Our target is the DUF4283 domain-containing protein from Chenopodium quinoa, possibly just one domain of it.

Target sequence: MVFKQTPMWVRLLDVPLKKRSLEVMYDVGEFLGGFIEADESDPLGWRDSLRIKILVDINKPLRRGLFLAMGKNQSRWVDINYERLADF

Starting nanobody, numbered sequentially along the chain: QVQLVESGGSLVQPGGSLRLSCAASGRTSVIKAMGWFRQAPGKEREFVAAISLSDGSTNYADSAKGRFTLSRDNTKNTVYLQMNSLKPDDTAVYYCAASLLSSISPSEDRYNYWGQGTQVTVSS

Every structure and binding effect here is a computed prediction, and none has been measured.

## Variant 1: Leu101Phe + Ser103Gln

We begin in the binder's CDR3 loop. Leu101 rests against the target's Leu22, Glu40 and Pro43, and the backbone of Ser103 hydrogen-bonds to that same glutamate. Against the starting design, our baseline, the variant ranks lower for predicted binding. It has no reliable pose, so we cannot tell which larger side chain is responsible.

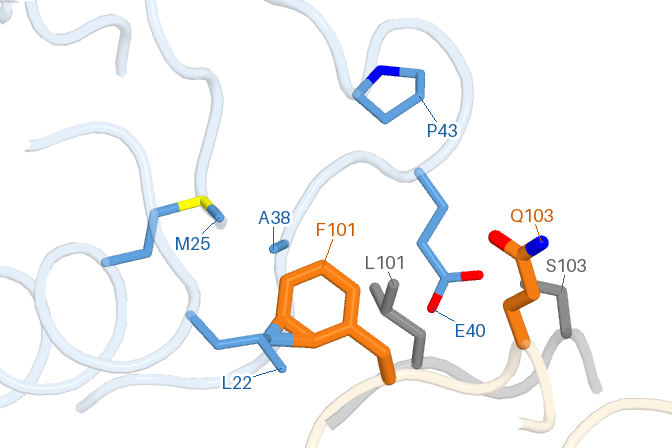
Leu101Phe + Ser103Gln near target Leu22, Glu40 and Pro43, with old side chains gray, new ones orange and target residues blue. Dashes in these pictures mark polar contacts in a single prediction; the text counts only contacts that most of the models share.

## Variant 2: Ser102His

Ser102, also in CDR3, hydrogen-bonds to the target's Glu40 through both backbone and side chain. With histidine, the predicted direction for binding is downward. The binder's placement becomes uncertain, perhaps because a ring cannot reproduce the short reach of a hydroxyl.

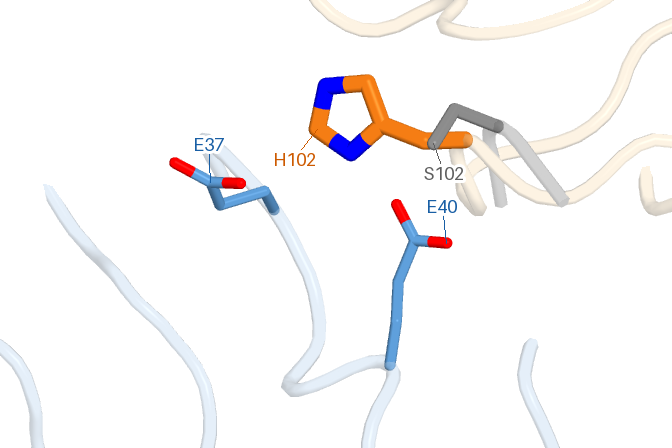
Ser102His beside target Glu37 and Glu40.

## Variant 3: Ser102Asp

Now the same serine, the partner of target Glu40, becomes aspartate. The mutation is predicted to weaken binding. No dependable pose emerges, but we can suspect the chemistry: a hydrogen-bond donor gives way to a negative charge beside another negative charge.

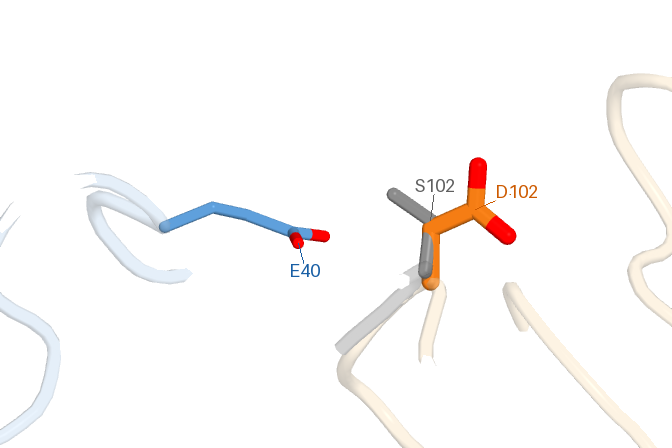
Ser102Asp beside target Glu40.

## Variant 4: Arg110Lys

Arg110 in CDR3 only grazes the target's Leu22. Compared with the baseline, lysine ranks about equally for predicted binding. It makes no lasting contact, which suggests a peripheral position. We keep arginine.

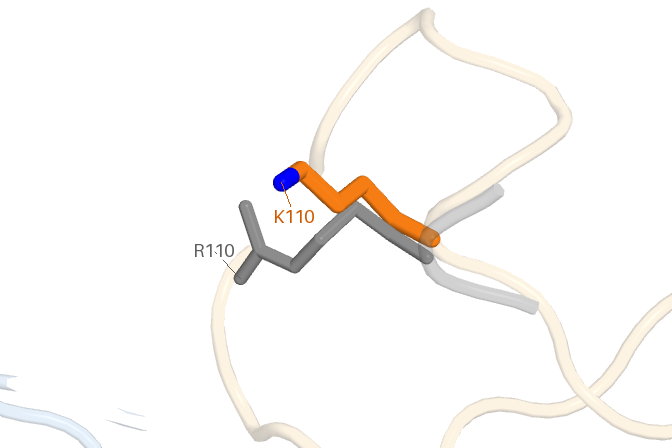
Arg110Lys, with no target residue near enough to draw.

## Variant 5: Leu101Phe + Asn112Asp

Both CDR3 residues touch the target's Leu22, and Leu101 also meets Glu40 and Pro43. Predicted binding moves down. Without a trustworthy pose, either the added bulk or the new charge on this acidic face could be the cause.

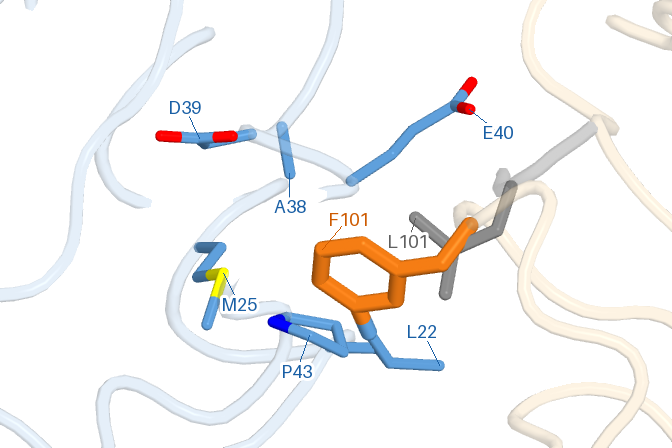
Leu101Phe among target Leu22, Ala38, Glu40 and Pro43.

## Variant 6: Leu101Tyr + Ser102Thr

Here we change both the leucine lying on target Leu22, Glu40 and Pro43 and the serine bonded to Glu40. The pair is expected to weaken binding, and the pose is unresolved. Threonine keeps a hydroxyl, but its effect cannot be separated from the tyrosine's.

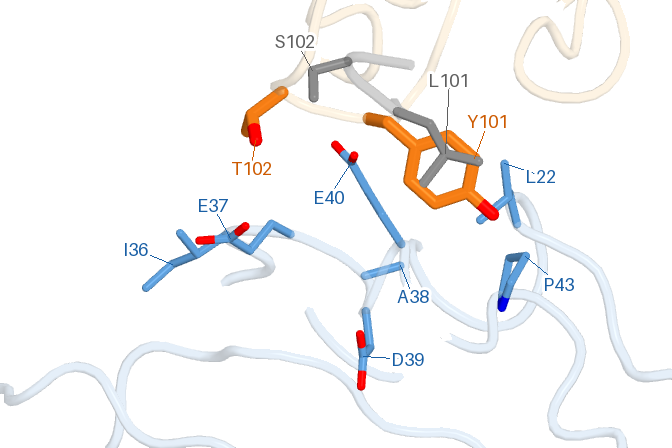
Leu101Tyr + Ser102Thr near target Leu22, Glu40 and Pro43.

## Variant 7: Leu100Ile + Asn112His

In CDR3, Leu100 sits against the target's Leu22, Tyr26 and Phe35, while Asn112 touches Leu22. This variant falls below the baseline in predicted binding. Both mutations alter shape around a hydrophobic patch, but no convincing pose shows us what happens.

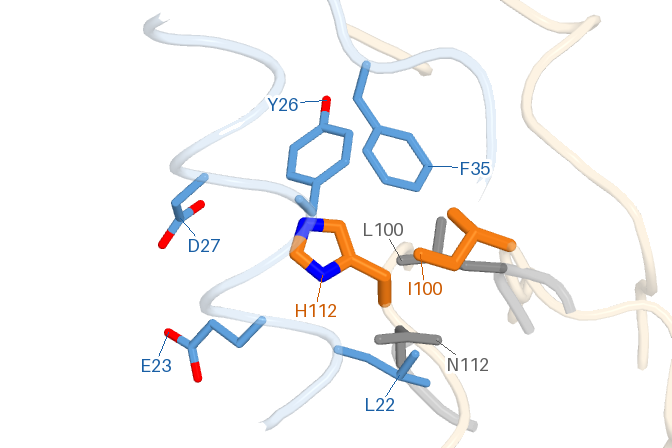
Leu100Ile + Asn112His near target Leu22, Glu23, Tyr26 and Phe35.

## Variant 8: Ser102Glu

We return to the serine and its hydrogen bonds with target Glu40. For glutamate, the computed trend in binding is downward, again with no settled pose. Since histidine and both acids lose ground, the position probably needs a small, neutral donor.

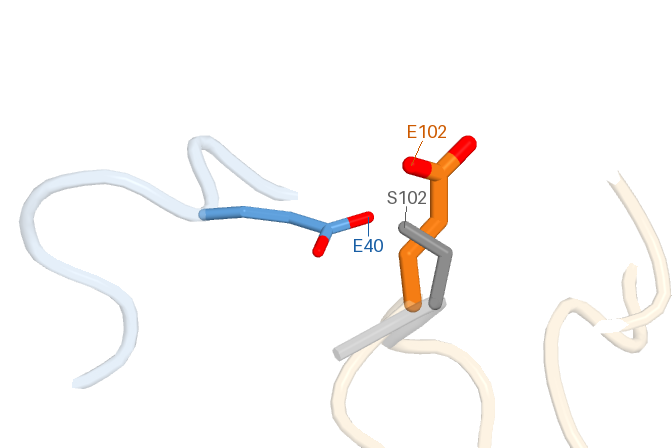
Ser102Glu beside target Glu40, with the variant laid onto the earlier design's pose.

## Variant 9: Asn112Leu

Asn112 holds a polar amide against the target's Leu22. Leucine is predicted to improve binding. It lies against Glu23 and Tyr26 on the target helix, although binder Leu100 loses touch with Leu22. A nonpolar side chain probably suits the tyrosine ring and the glutamate's carbon stem. This is our new baseline.

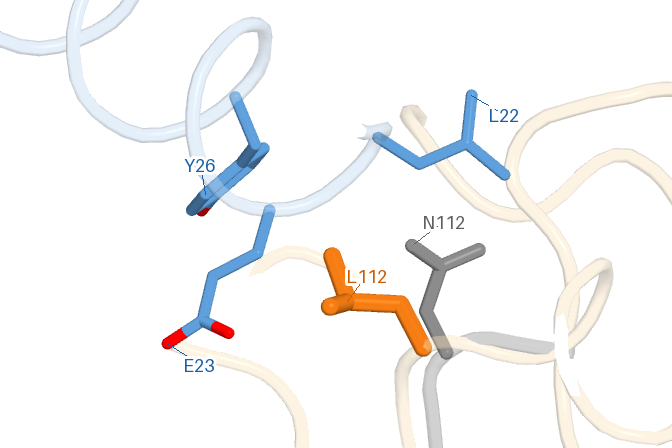
Asn112Leu against target Leu22, Glu23 and Tyr26.

## Variant 10: Leu101Asn + Leu112Tyr

Leu101 covers the target's Leu22, Glu40 and Pro43, and Leu112 covers Glu23 and Tyr26. Set against the baseline, this variant ranks far lower for predicted binding. Its pose is unreliable, and the cost could come from polarity at 101, bulk at 112, or both.

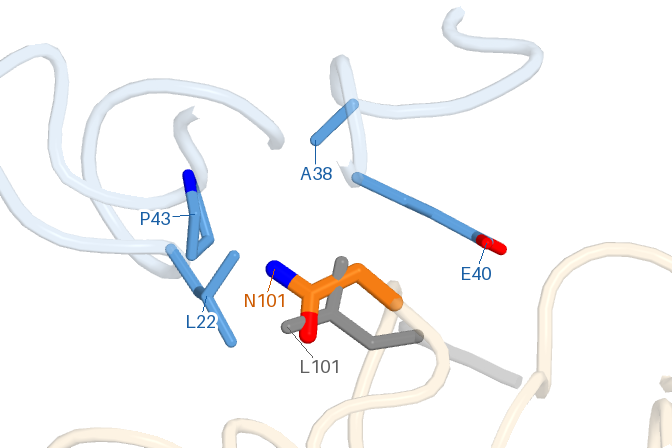
Leu101Asn near target Leu22, Ala38, Glu40 and Pro43.

## Variant 11: Leu101Ser

This time only Leu101 changes, the residue spanning target Leu22, Glu40 and Pro43. Predicted binding heads sharply downward. There is no firm pose to inspect, but serine is probably too small and polar to replace the leucine's packing.

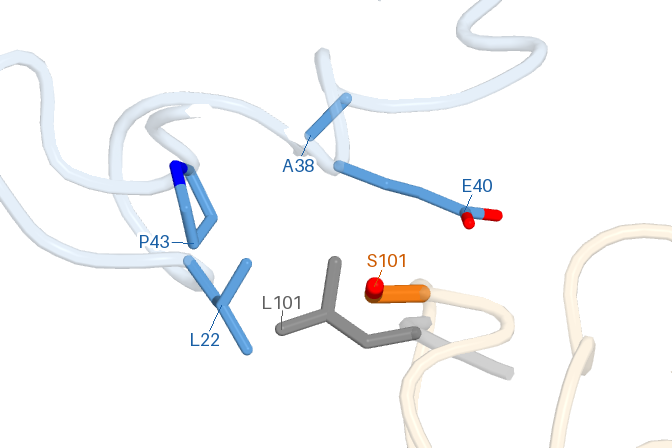
Leu101Ser near target Leu22, Ala38, Glu40 and Pro43.

## Variant 12: Arg27Lys + Tyr113Trp

In CDR1, Arg27 forms a salt bridge with the target's Glu30 and hydrogen-bonds to the backbone of Phe35. In CDR3, Tyr113 just brushes target Tyr26. Together, the mutations greatly improve predicted binding.

Lysine keeps both of those interactions, tryptophan settles against Tyr26, and binder Leu100 and Leu112 both pick up target Leu22. Fuller packing along the helix is a plausible reason, though neither mutation is tested alone. Both enter the baseline.

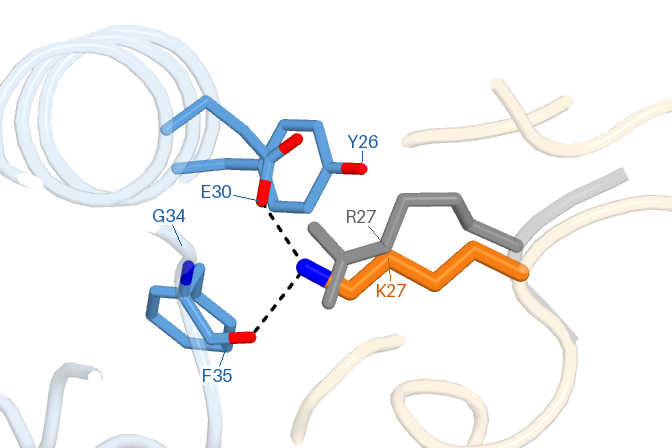
Arg27Lys near target Tyr26, Glu30 and Phe35.

## Variant 13: Val30Asp + Arg110Ser

Val30 in CDR1 leans on the target's Tyr26 and Phe35, while Arg110 skims Leu22. The variant ranks far below the baseline for predicted binding.

The aspartate touches and hydrogen-bonds to Tyr26, but leaves Phe35 and sits near the negative charge of target Glu30. Ser110 makes little contact. Binder Leu100 and Leu112 lose Leu22, with Leu100 gaining Met25. Repulsion and lost packing are likely contributors, but we cannot apportion the effect between the mutations.

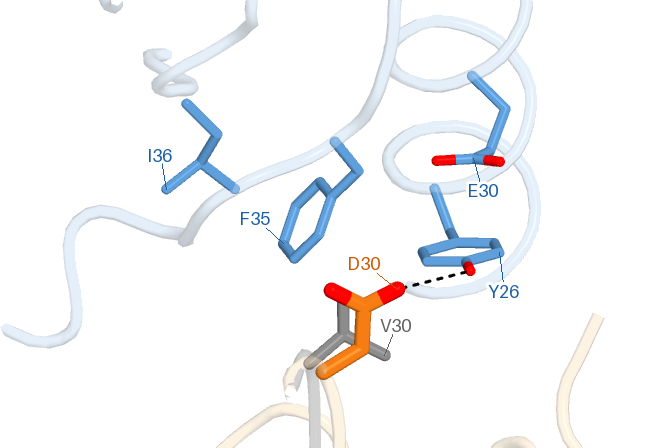
Val30Asp near target Tyr26, Glu30 and Phe35.

## Variant 14: Trp113Phe

Trp113 lies against the target's Tyr26. With phenylalanine, predicted binding shows no clear movement. The smaller ring keeps that contact, although binder Leu100 loses Leu22. Either ring apparently serves, and tryptophan stays.

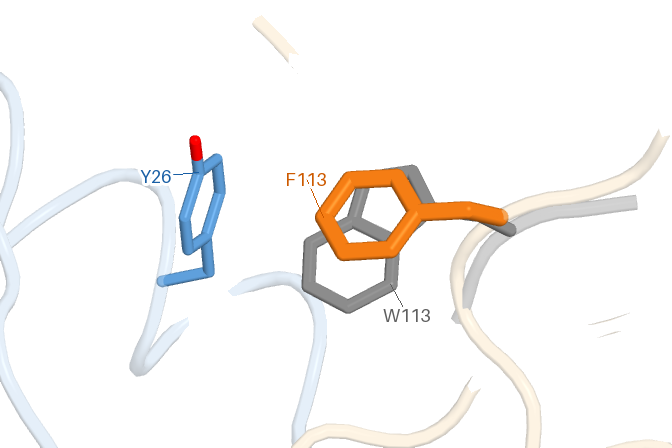
Trp113Phe beside target Tyr26.

## Variant 15: Leu101Phe

We now see this mutation alone, replacing the leucine on target Leu22, Glu40 and Pro43. It is predicted to weaken binding. The ring keeps those partners and adds Ala38, but neighboring binder Leu100 loses target Tyr26. Extra bulk here may disturb the loop's fit, so touching more residues need not help.

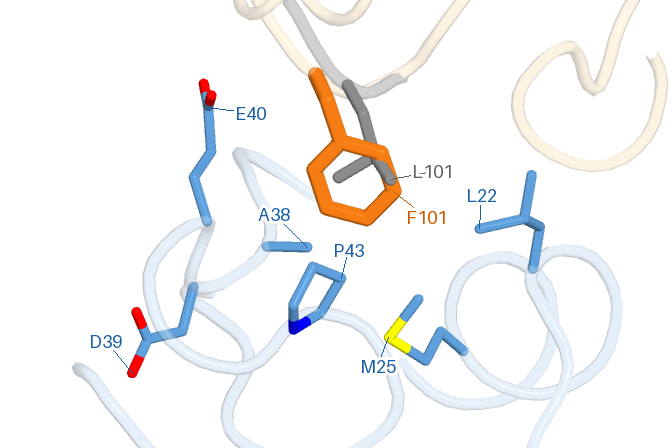
Leu101Phe among target Leu22, Ala38, Glu40 and Pro43.

## Variant 16: Leu112Tyr

Leu112 now contacts the target's Leu22, Glu23 and Tyr26. Relative to the baseline, tyrosine ranks much lower for predicted binding. It keeps Glu23 and Tyr26 and gains a hydrogen bond to target Asp27, but gives up Leu22. The long ring probably fits less well than a compact leucine, and the new bond does not compensate.

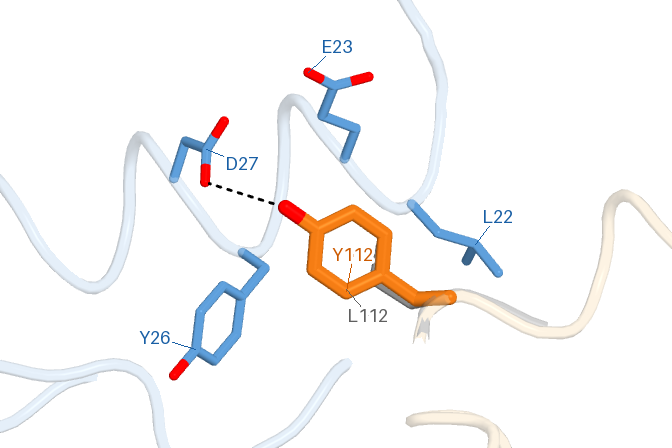
Leu112Tyr near target Leu22, Glu23, Tyr26 and Asp27.

## Variant 17: Leu100Phe

Leu100 occupies the patch formed by target Leu22, Tyr26 and Phe35. With phenylalanine, the predicted direction is upward. The ring keeps all three and reaches Met25 and Ala38, apparently filling space that leucine leaves open. In CDR1, Lys32 gains a salt bridge to target Glu37, while Val30 loses target Tyr26. We carry this mutation into the baseline.

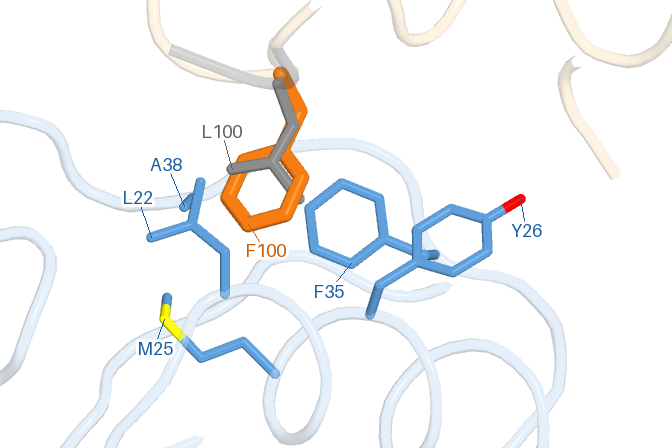
Leu100Phe among target Leu22, Met25, Tyr26, Phe35 and Ala38.

## Variant 18: Phe100Ser + Leu112Ile

Phe100 contacts target Leu22, Met25, Tyr26, Phe35 and Ala38, and Leu112 contacts Leu22, Glu23 and Tyr26. The pair weakens predicted binding. Serine retains only Phe35, isoleucine loses Tyr26, and binder Lys32 loses its bridge to Glu37. Reduced hydrophobic coverage is the likely reason, and both mutations may contribute.

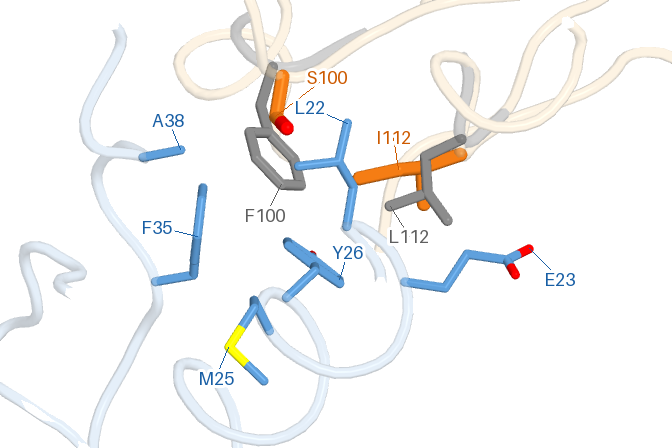
Phe100Ser + Leu112Ile near target Leu22, Glu23, Met25, Tyr26 and Phe35.

## What this target wants

The best design is variant 17, carrying Arg27Lys + Leu100Phe + Asn112Leu + Tyr113Trp. Its predicted binding is far better than the starting design's, and its interface is modelled with confidence.

Final sequence: QVQLVESGGSLVQPGGSLRLSCAASGKTSVIKAMGWFRQAPGKEREFVAAISLSDGSTNYADSAKGRFTLSRDNTKNTVYLQMNSLKPDDTAVYYCAASFLSSISPSEDRYLWWGQGTQVTVSS

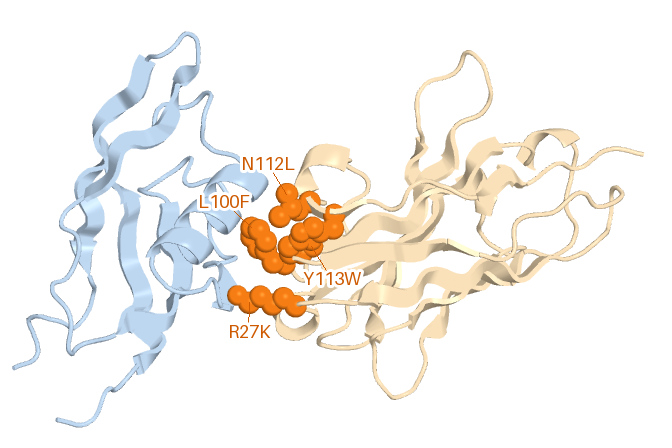
The final complex, with the target pale blue, the binder pale orange and side chains that differ from the start as orange spheres.

The predictions favor well-fitted hydrophobic side chains over the target's Leu22, Met25, Tyr26 and Phe35. On the binder, that means phenylalanine at 100, leucine at 101 and 112, and tryptophan or phenylalanine at 113, with Val30 retained against Phe35.

Around that core, the favored design complements the target's acids. Binder Lys27 pairs with Glu30 and bonds to the Phe35 backbone, Lys32 pairs with Glu37 and Glu40, and Ser102 hydrogen-bonds to Glu40. Position 110 appears peripheral and accepts either arginine or lysine.

The predictions discourage histidine or an acid at binder position 102, either serine or phenylalanine at 101, and tyrosine at 112. An acid at 30 and a small polar residue at 100 also look unfavorable, though each appears only in a pair. Size has to match the site: the leucine-to-phenylalanine mutation that helps predicted binding at 100 hurts it one residue away.